# Side-chain swaps in a minibinder against the UPF0102 protein DRQ33_04895

The target was DRQ33_04895, a bacterial protein of the UPF0102 family; the sequence used may be one domain of it. The binding site combined a helix, strand edges and loops, with hydrophobic patches bordered by charged residues. The structures and outcomes below were computed rather than measured, and remain unverified however plausible they seem.

Target sequence: MSIDKKRPGRQGENMAVKYLTERGYKISHRNWYCRWGELDIIAISPDDVLVFVEVKSGRSKKFGEPVEWITHTKREHLLESARQFILENQIDDVPLRFDVITIDLASGKIKHFINAFGAD

Starting minibinder, 91 residues: MEEKLSLKEMVKILKNRIKKLKNIKNKELKEIRKKLKIAYKKFKKLKKEGKSKTPKEYEKEMKKIFGGNVKIEPRRGVIIMLNGYIFIPRR

Backbone model:
Amino acid sequence: MSIDKKRPGRQGENMAVKYLTERGYKISHRNWYCRWGELDIIAISPDDVLVFVEVKSGRSKKFGEPVEWITHTKREHLLESARQFILENQIDDVPLRFDVITIDLASGKIKHFINAFGAD
Amino acid sequence: MEEKLSLKEMVKILKNRIKKLKNIKNKELKEIRKKLKIAYKKFKKLKKEGKSKTPKEYEKEMKKIFGGNVKIEPRRGVIIMLNGYIFIPRR
């Protein structure tokens, strides 16, 4: 029925899920937790790639590029979280990547940064 | 004595990854598949010749093909990180 307007993160995540499903992604998990943190969205791309999606939403014009706000430590935590997910779900040896989706909640503008896990 | 990645397992891992990328249209993943095929032929030849090596030696051979974007974890398998795409073994 309705979107939870008092929880911007959930609203943004719901918009990201819709964005991905409309583009042929299959959503496997949401808000998957382990000792290294949370994986916001886990999906399978149309190319059969396991995709871990970080969602950033808000009314700010200061999203910038993912490399500017994804720290080395955050990248390590995301990688360890993905490894744990693969182990626990007995996922066969498939290619994986990390994406970022930013959502401006005021305008509804969505940006999808495919393969945003940068070199460092 | 802990069990370490064998030449037979290396060949099996490479073959399986090539199969997983069979119908890929993505340019970056096609490049990875091409490198996997080169590696597969090399390790299959080593297997036929009975030239078993250590996981560290296998890592050195893989790095000649993938650059520094390969890590072999002796008890877990082969990690490849190329063009932002990652293969992580299940253990």

Initially, the binder's third strand lay along target Pro95 to Phe98, with a backbone hydrogen bond between binder Ile86 and target Leu96. Its first helix met the target loop from Asp93 to Pro95. Each trial was compared with the parent sequence, meaning the best design up to that point. All swaps were in the binder.

## Glu73→Asp

Glu73→Asp left predicted binding essentially unchanged. Glu73, in the binder's first strand, had formed a salt bridge with target Arg83, whereas the shorter aspartate made no stable contact. The bridge therefore seemed to contribute little. The swap was not kept.

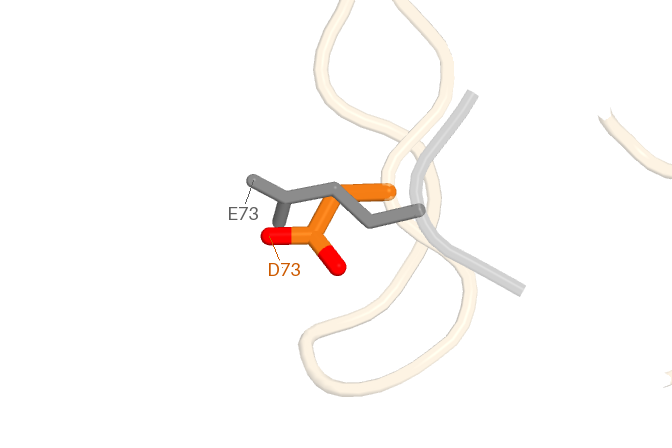
Glu73→Asp, with the old binder overlaid on the new pose and no target residue near enough to draw; close-ups show old side chains in gray, new ones in orange and target residues in blue. Only one of the repeated predictions is pictured each time, with dashes for its possible hydrogen bonds; the text follows the consensus of the predictions, so the two can differ.

## Phe87→Met

Phe87→Met scored about level with the parent sequence and was not adopted. In the binder's third strand, methionine rested against target Val94 and Pro95 just as phenylalanine had. A flexible nonpolar chain could apparently stand in for the ring.

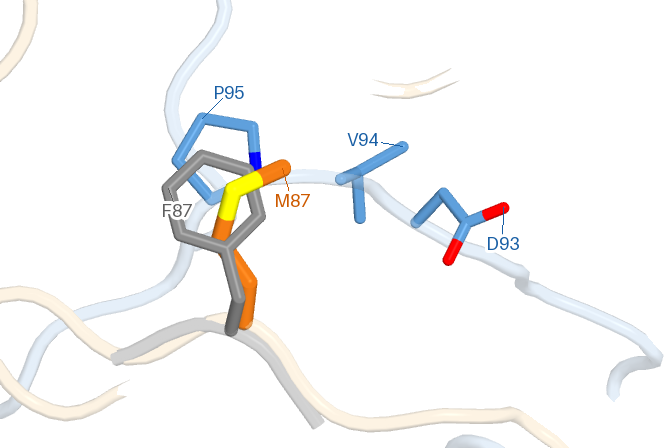
Phe87→Met beside target Asp93, Val94 and Pro95.

## Gly84→Asn

With Gly84→Asn, predicted binding was about the same, and glycine stayed. This binder loop residue had only grazed target Leu96, Arg97, Asn115 and Phe117. Asparagine packed against target Phe117 and Gly118, while binder Met81 reached target Gly118 and binder Pro89 reached target Asp93. The extra contacts brought no net benefit.

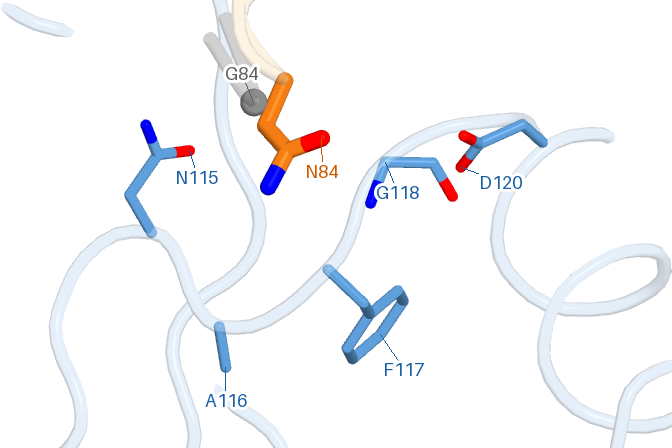
Gly84→Asn with target Asn115 to Gly118 and Asp120.

## Phe87→Arg

Phe87→Arg was far inferior by the score and was discarded. The model could no longer place the binder reliably. Since phenylalanine and methionine had both suited this position, the likely problem was a charged group against the nonpolar surface of target Val94 and Pro95.

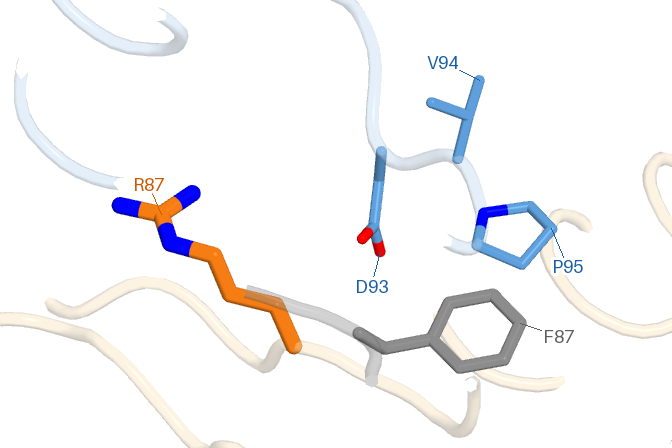
Phe87→Arg overlaid on the earlier pose, near target Asp93, Val94 and Pro95.

## Gly84→Leu

Predicted binding fell sharply with Gly84→Leu, which was rejected. Glycine's light contacts gave way to an uncertain binding mode. Size alone was an unlikely cause, because the similarly sized asparagine had been tolerated. The loop may have needed a backbone turn that glycine and asparagine adopt more easily than leucine.

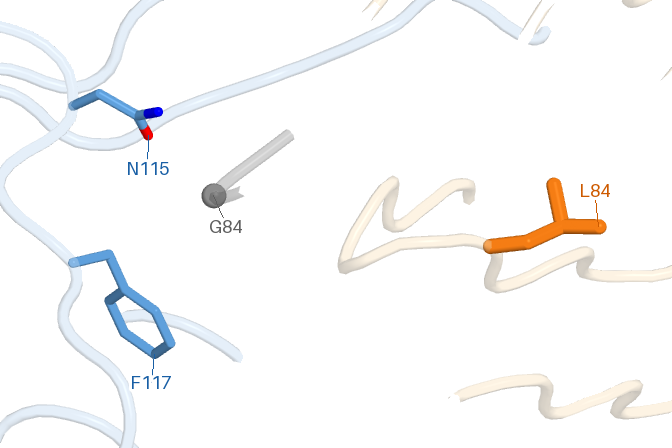
Leucine in place of Gly84, overlaid on the earlier pose by target Asn115 and Phe117.

## Ile79→Trp + Tyr85→Lys + Ile88→Val

Ile79→Trp + Tyr85→Lys + Ile88→Val greatly reduced predicted binding and was dropped. Ile79, in the binder's second strand, had brushed target Arg83. Tyr85, in the third, had covered target Val49 and Arg97, and the loop residue Ile88 had lain against target Arg83 and Leu96. The variant had no dependable pose. Crowding by tryptophan, repulsion between lysine and target Arg97, or thinner packing by valine could each have contributed.

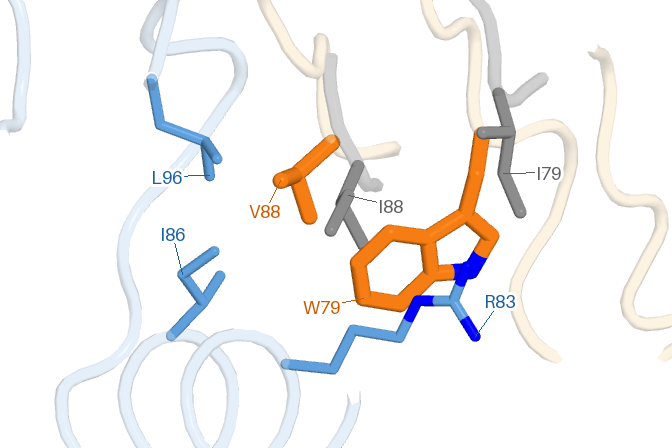
Ile88→Val and Ile79→Trp with target Arg83, Ile86 and Leu96.

## Arg76→Glu

Arg76→Glu made no appreciable difference to the score, so arginine remained. In this binder loop, it had sat close to the like charge of target Arg83. Glutamate removed that pairing but only skimmed Arg83, and binder Arg90 gained contact with target Asp92. The apparent repulsion had probably cost little.

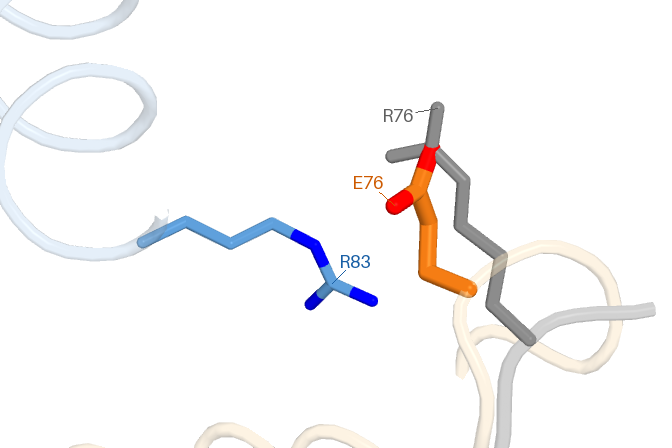
Arg76→Glu near target Arg83, with the old binder overlaid on the new pose.

## Leu21→Phe

The Leu21→Phe variant was inferior by the score and was set aside. From the binder's first helix, both side chains packed against target Pro95, so the contacts did not explain the decline. The larger, stiffer ring may have fitted the space less well.

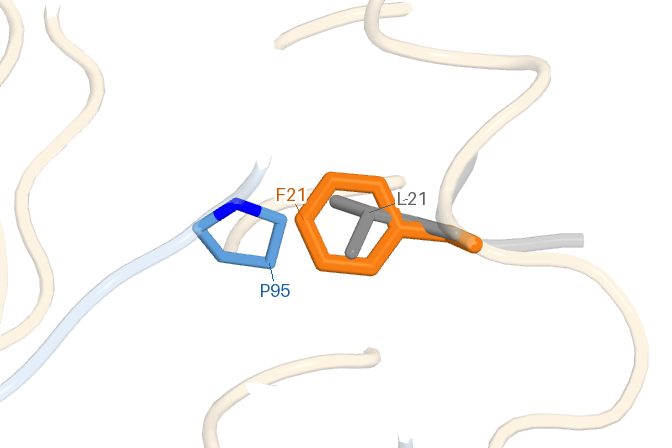
Leu21→Phe against target Pro95.

## Asn26→Gln

Asn26→Gln caused a large drop in predicted binding and was not retained. Asn26, in a binder loop, had made only marginal contact with target Asp47, yet lengthening it by one methylene left the complex without a reliable arrangement. So light a contact did not account for the effect; the loop's own geometry may have been disturbed.

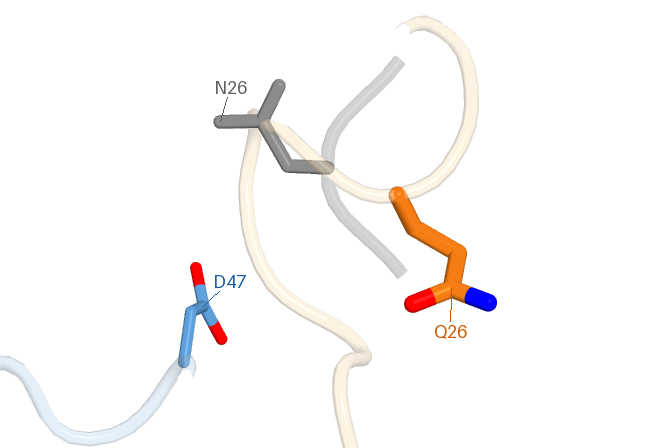
Asn26→Gln overlaid on the earlier pose, beside target Asp47.

## Pro74→Ser

Pro74→Ser was superior by the score and became the parent sequence. Neither residue at this binder loop position held a stable contact with the target. Elsewhere, binder Ile79 settled against target Arg83 and binder Arg90 against target Asp92, while binder Phe87 left target Val94. Removing proline's backbone constraint may have let the neighboring strands seat differently.

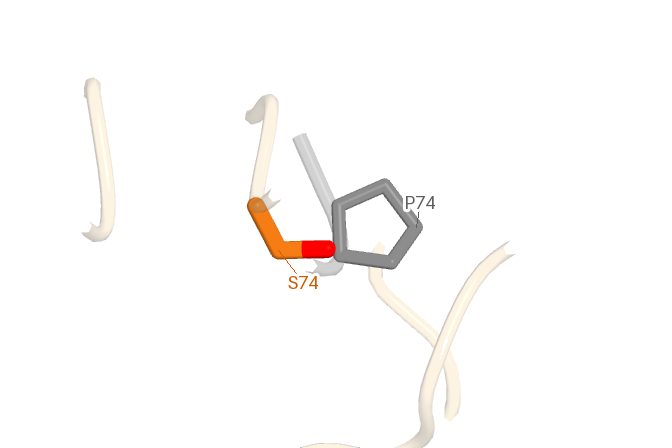
Pro74→Ser, with the old binder overlaid on the new pose and no target residue within drawing range.

## Arg17→Asn + Asn26→His + Phe87→Met

Predicted binding was reduced by Arg17→Asn + Asn26→His + Phe87→Met, and the set was rejected. In the first helix, Asn17 lost arginine's packing and salt bridge with target Asp93. His26 still lay against target Asp47 and Val49, but lacked the hydrogen bond to Asp47 that Asn26 made in the current parent sequence. Met87 did not maintain phenylalanine's contact with target Pro95.

Binder Lys25 also left target Asp47, while binder Gly77 gained a backbone hydrogen bond to target Arg83. The decline could not be assigned to any one swap.

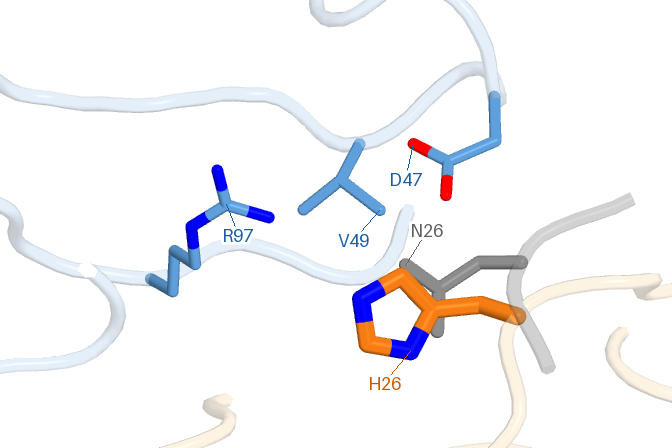
Asn26→His with target Asp47, Val49 and Arg97.

## Lys47→Glu

Lys47→Glu improved predicted binding and was carried into the parent sequence. This position in the binder's second helix had no stable target contact before or after, so the interface offered no explanation. A negative charge may have eased repulsion within the lysine-rich binder.

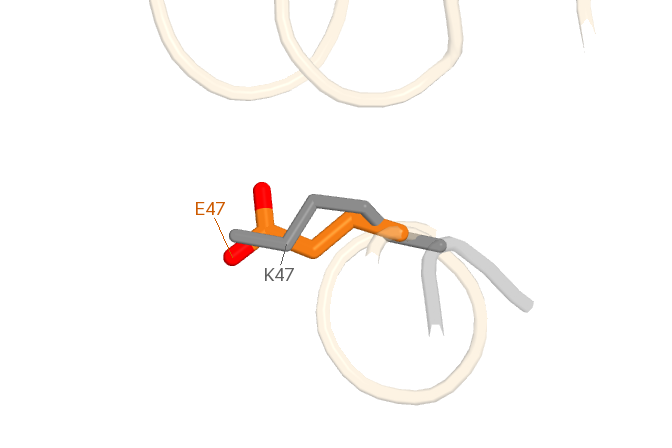
Lys47→Glu, with no target residue close enough to be shown.

## Arg17→Ser

After Arg17→Ser, predicted binding was roughly unchanged, and the swap was not taken forward. Serine gave up the packing and salt bridge with target Asp93, but binder Lys20 moved against that residue and binder Arg90 formed a backbone hydrogen bond to it. Binder Gly77 made a similar bond to target Arg83, whose like-charge pairing with binder Arg76 disappeared. Binder Ile88 left target Leu96, and binder Arg90 left target Gln90. The salt bridge appeared dispensable, perhaps because other contacts compensated.

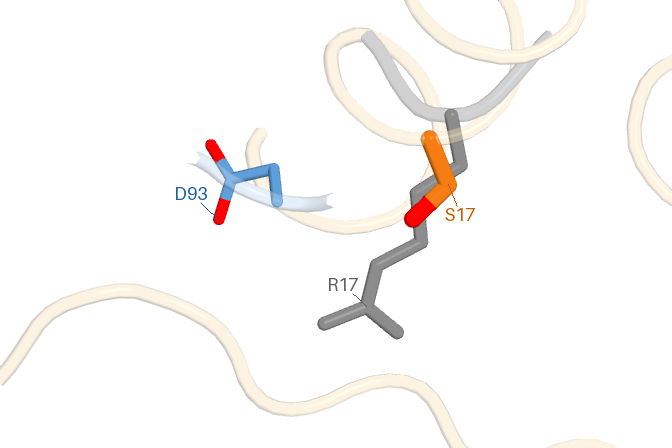
Arg17→Ser next to target Asp93.

## Asn83→Tyr

By the score, Asn83→Tyr was markedly inferior, and it was discarded. This binder loop position kept its backbone hydrogen bond to target Asn115, but distant contacts shifted. Binder Lys25 lost its packing with target Asp47 and its salt bridge with Asp48. Binder Lys20 exchanged a hydrogen bond to the backbone of target Asp92 for packing against Asp93, and binder Phe87 regained target Val94. Tyrosine may have strained the turn and displaced the binder.

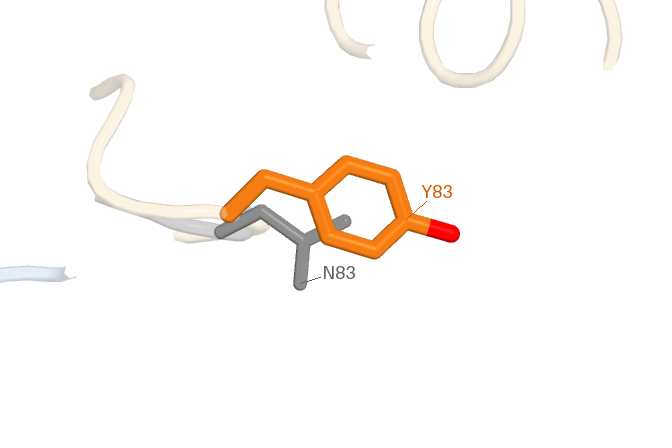
Asn83→Tyr, with no target residue near enough to appear.

## Gly84→Phe

Gly84→Phe severely reduced predicted binding and was not kept. Glycine had lightly touched target Leu96, Arg97, Asn115, Phe117 and Gly118; with phenylalanine, no trustworthy pose emerged. Together with the leucine and asparagine variants, this suggested that the loop needed a turn-friendly residue more than added hydrophobic surface.

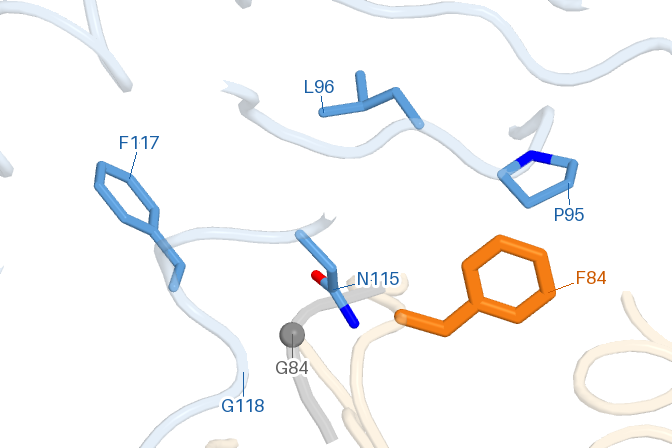
Gly84→Phe overlaid on the earlier pose, among target Pro95, Leu96, Asn115, Phe117 and Gly118.

## Arg17→Ile + Glu28→Asp + Ile88→Phe

Arg17→Ile + Glu28→Asp + Ile88→Phe proved superior by the score, and all three swaps entered the parent sequence. Ile17 lost arginine's contacts with target Asp93, which binder Lys20 now touched. In the second helix, Asp28 gave up glutamate's faint contact with target Asn115. Phe88 kept isoleucine's packing with target Arg83 and Leu96 and added Ala82 and Ile86, but lost Leu79 and a backbone hydrogen bond with Asp93. Binder Leu29 left target Val49, and binder Arg90 left target Gln90.

The ring plausibly filled the space between the target's helix and strand more fully, although no trial isolated its contribution.

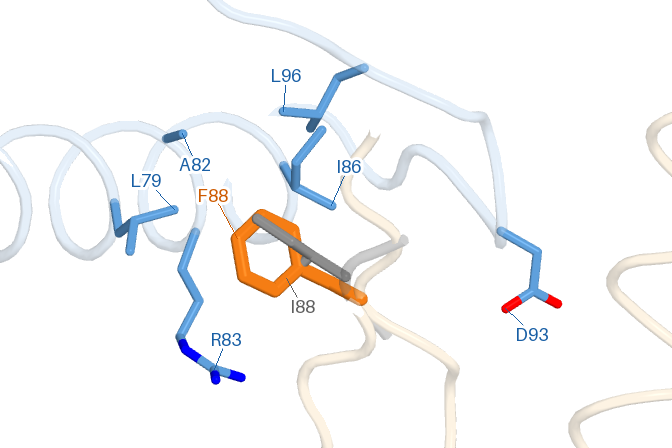
Ile88→Phe with target Leu79, Ala82, Arg83, Ile86, Asp93 and Leu96.

## The resulting design

The best design carried Arg17→Ile + Glu28→Asp + Lys47→Glu + Pro74→Ser + Ile88→Phe. It was far superior to the starting design by the score, and its interface was predicted with confidence.

Final sequence: MEEKLSLKEMVKILKNIIKKLKNIKNKDLKEIRKKLKIAYKKFKKLEKEGKSKTPKEYEKEMKKIFGGNVKIESRRGVIIMLNGYIFFPRR

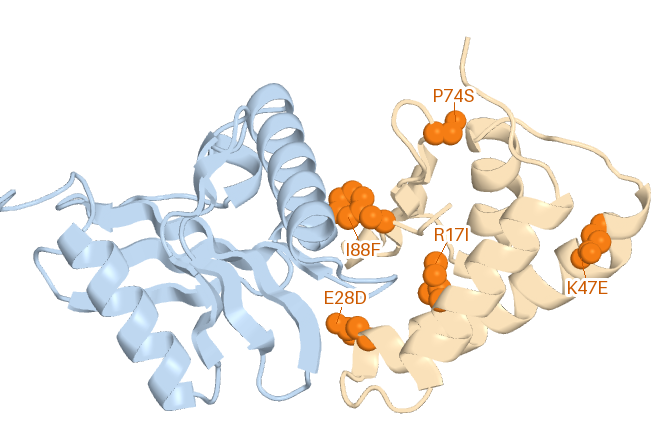
The final complex, with the target in pale blue, the binder in pale orange and side chains that differ from the start as orange spheres.

## What the predictions favored against this target

The predictions favored a largely hydrophobic binder strand paired with the target's strand edge. Binder Ile86 bonded backbone to backbone with target Leu96 and packed against Leu79, Leu96 and Phe98. Beside it, binder Tyr85 covered target Arg97 and Asn115, and Phe88 lay among target Ala82, Arg83, Ile86 and Leu96. Binder Ile79 and Met81 added nonpolar packing against the target helix. Target Pro95 was met by binder Leu21, Leu29 and Phe87, with leucine preferred to phenylalanine at position 21 and a nonpolar side chain favored at 87.

Polar contacts lined the rim. Binder Asn26 hydrogen-bonded to target Asp47, while binder Lys25, Arg76 and Arg90 formed salt bridges with target Asp48, Glu80 and Asp92, respectively. Such bridges were not necessarily essential: those from binder Glu73 and Arg17 were lost without a clear predicted penalty.

The model favored asparagine at binder positions 26 and 83, glycine or asparagine at 84, and, away from the interface, Ser74 and Glu47. The swaps it most strongly disfavored on their own were arginine at 87, glutamine at 26, tyrosine at 83, and leucine or phenylalanine at 84.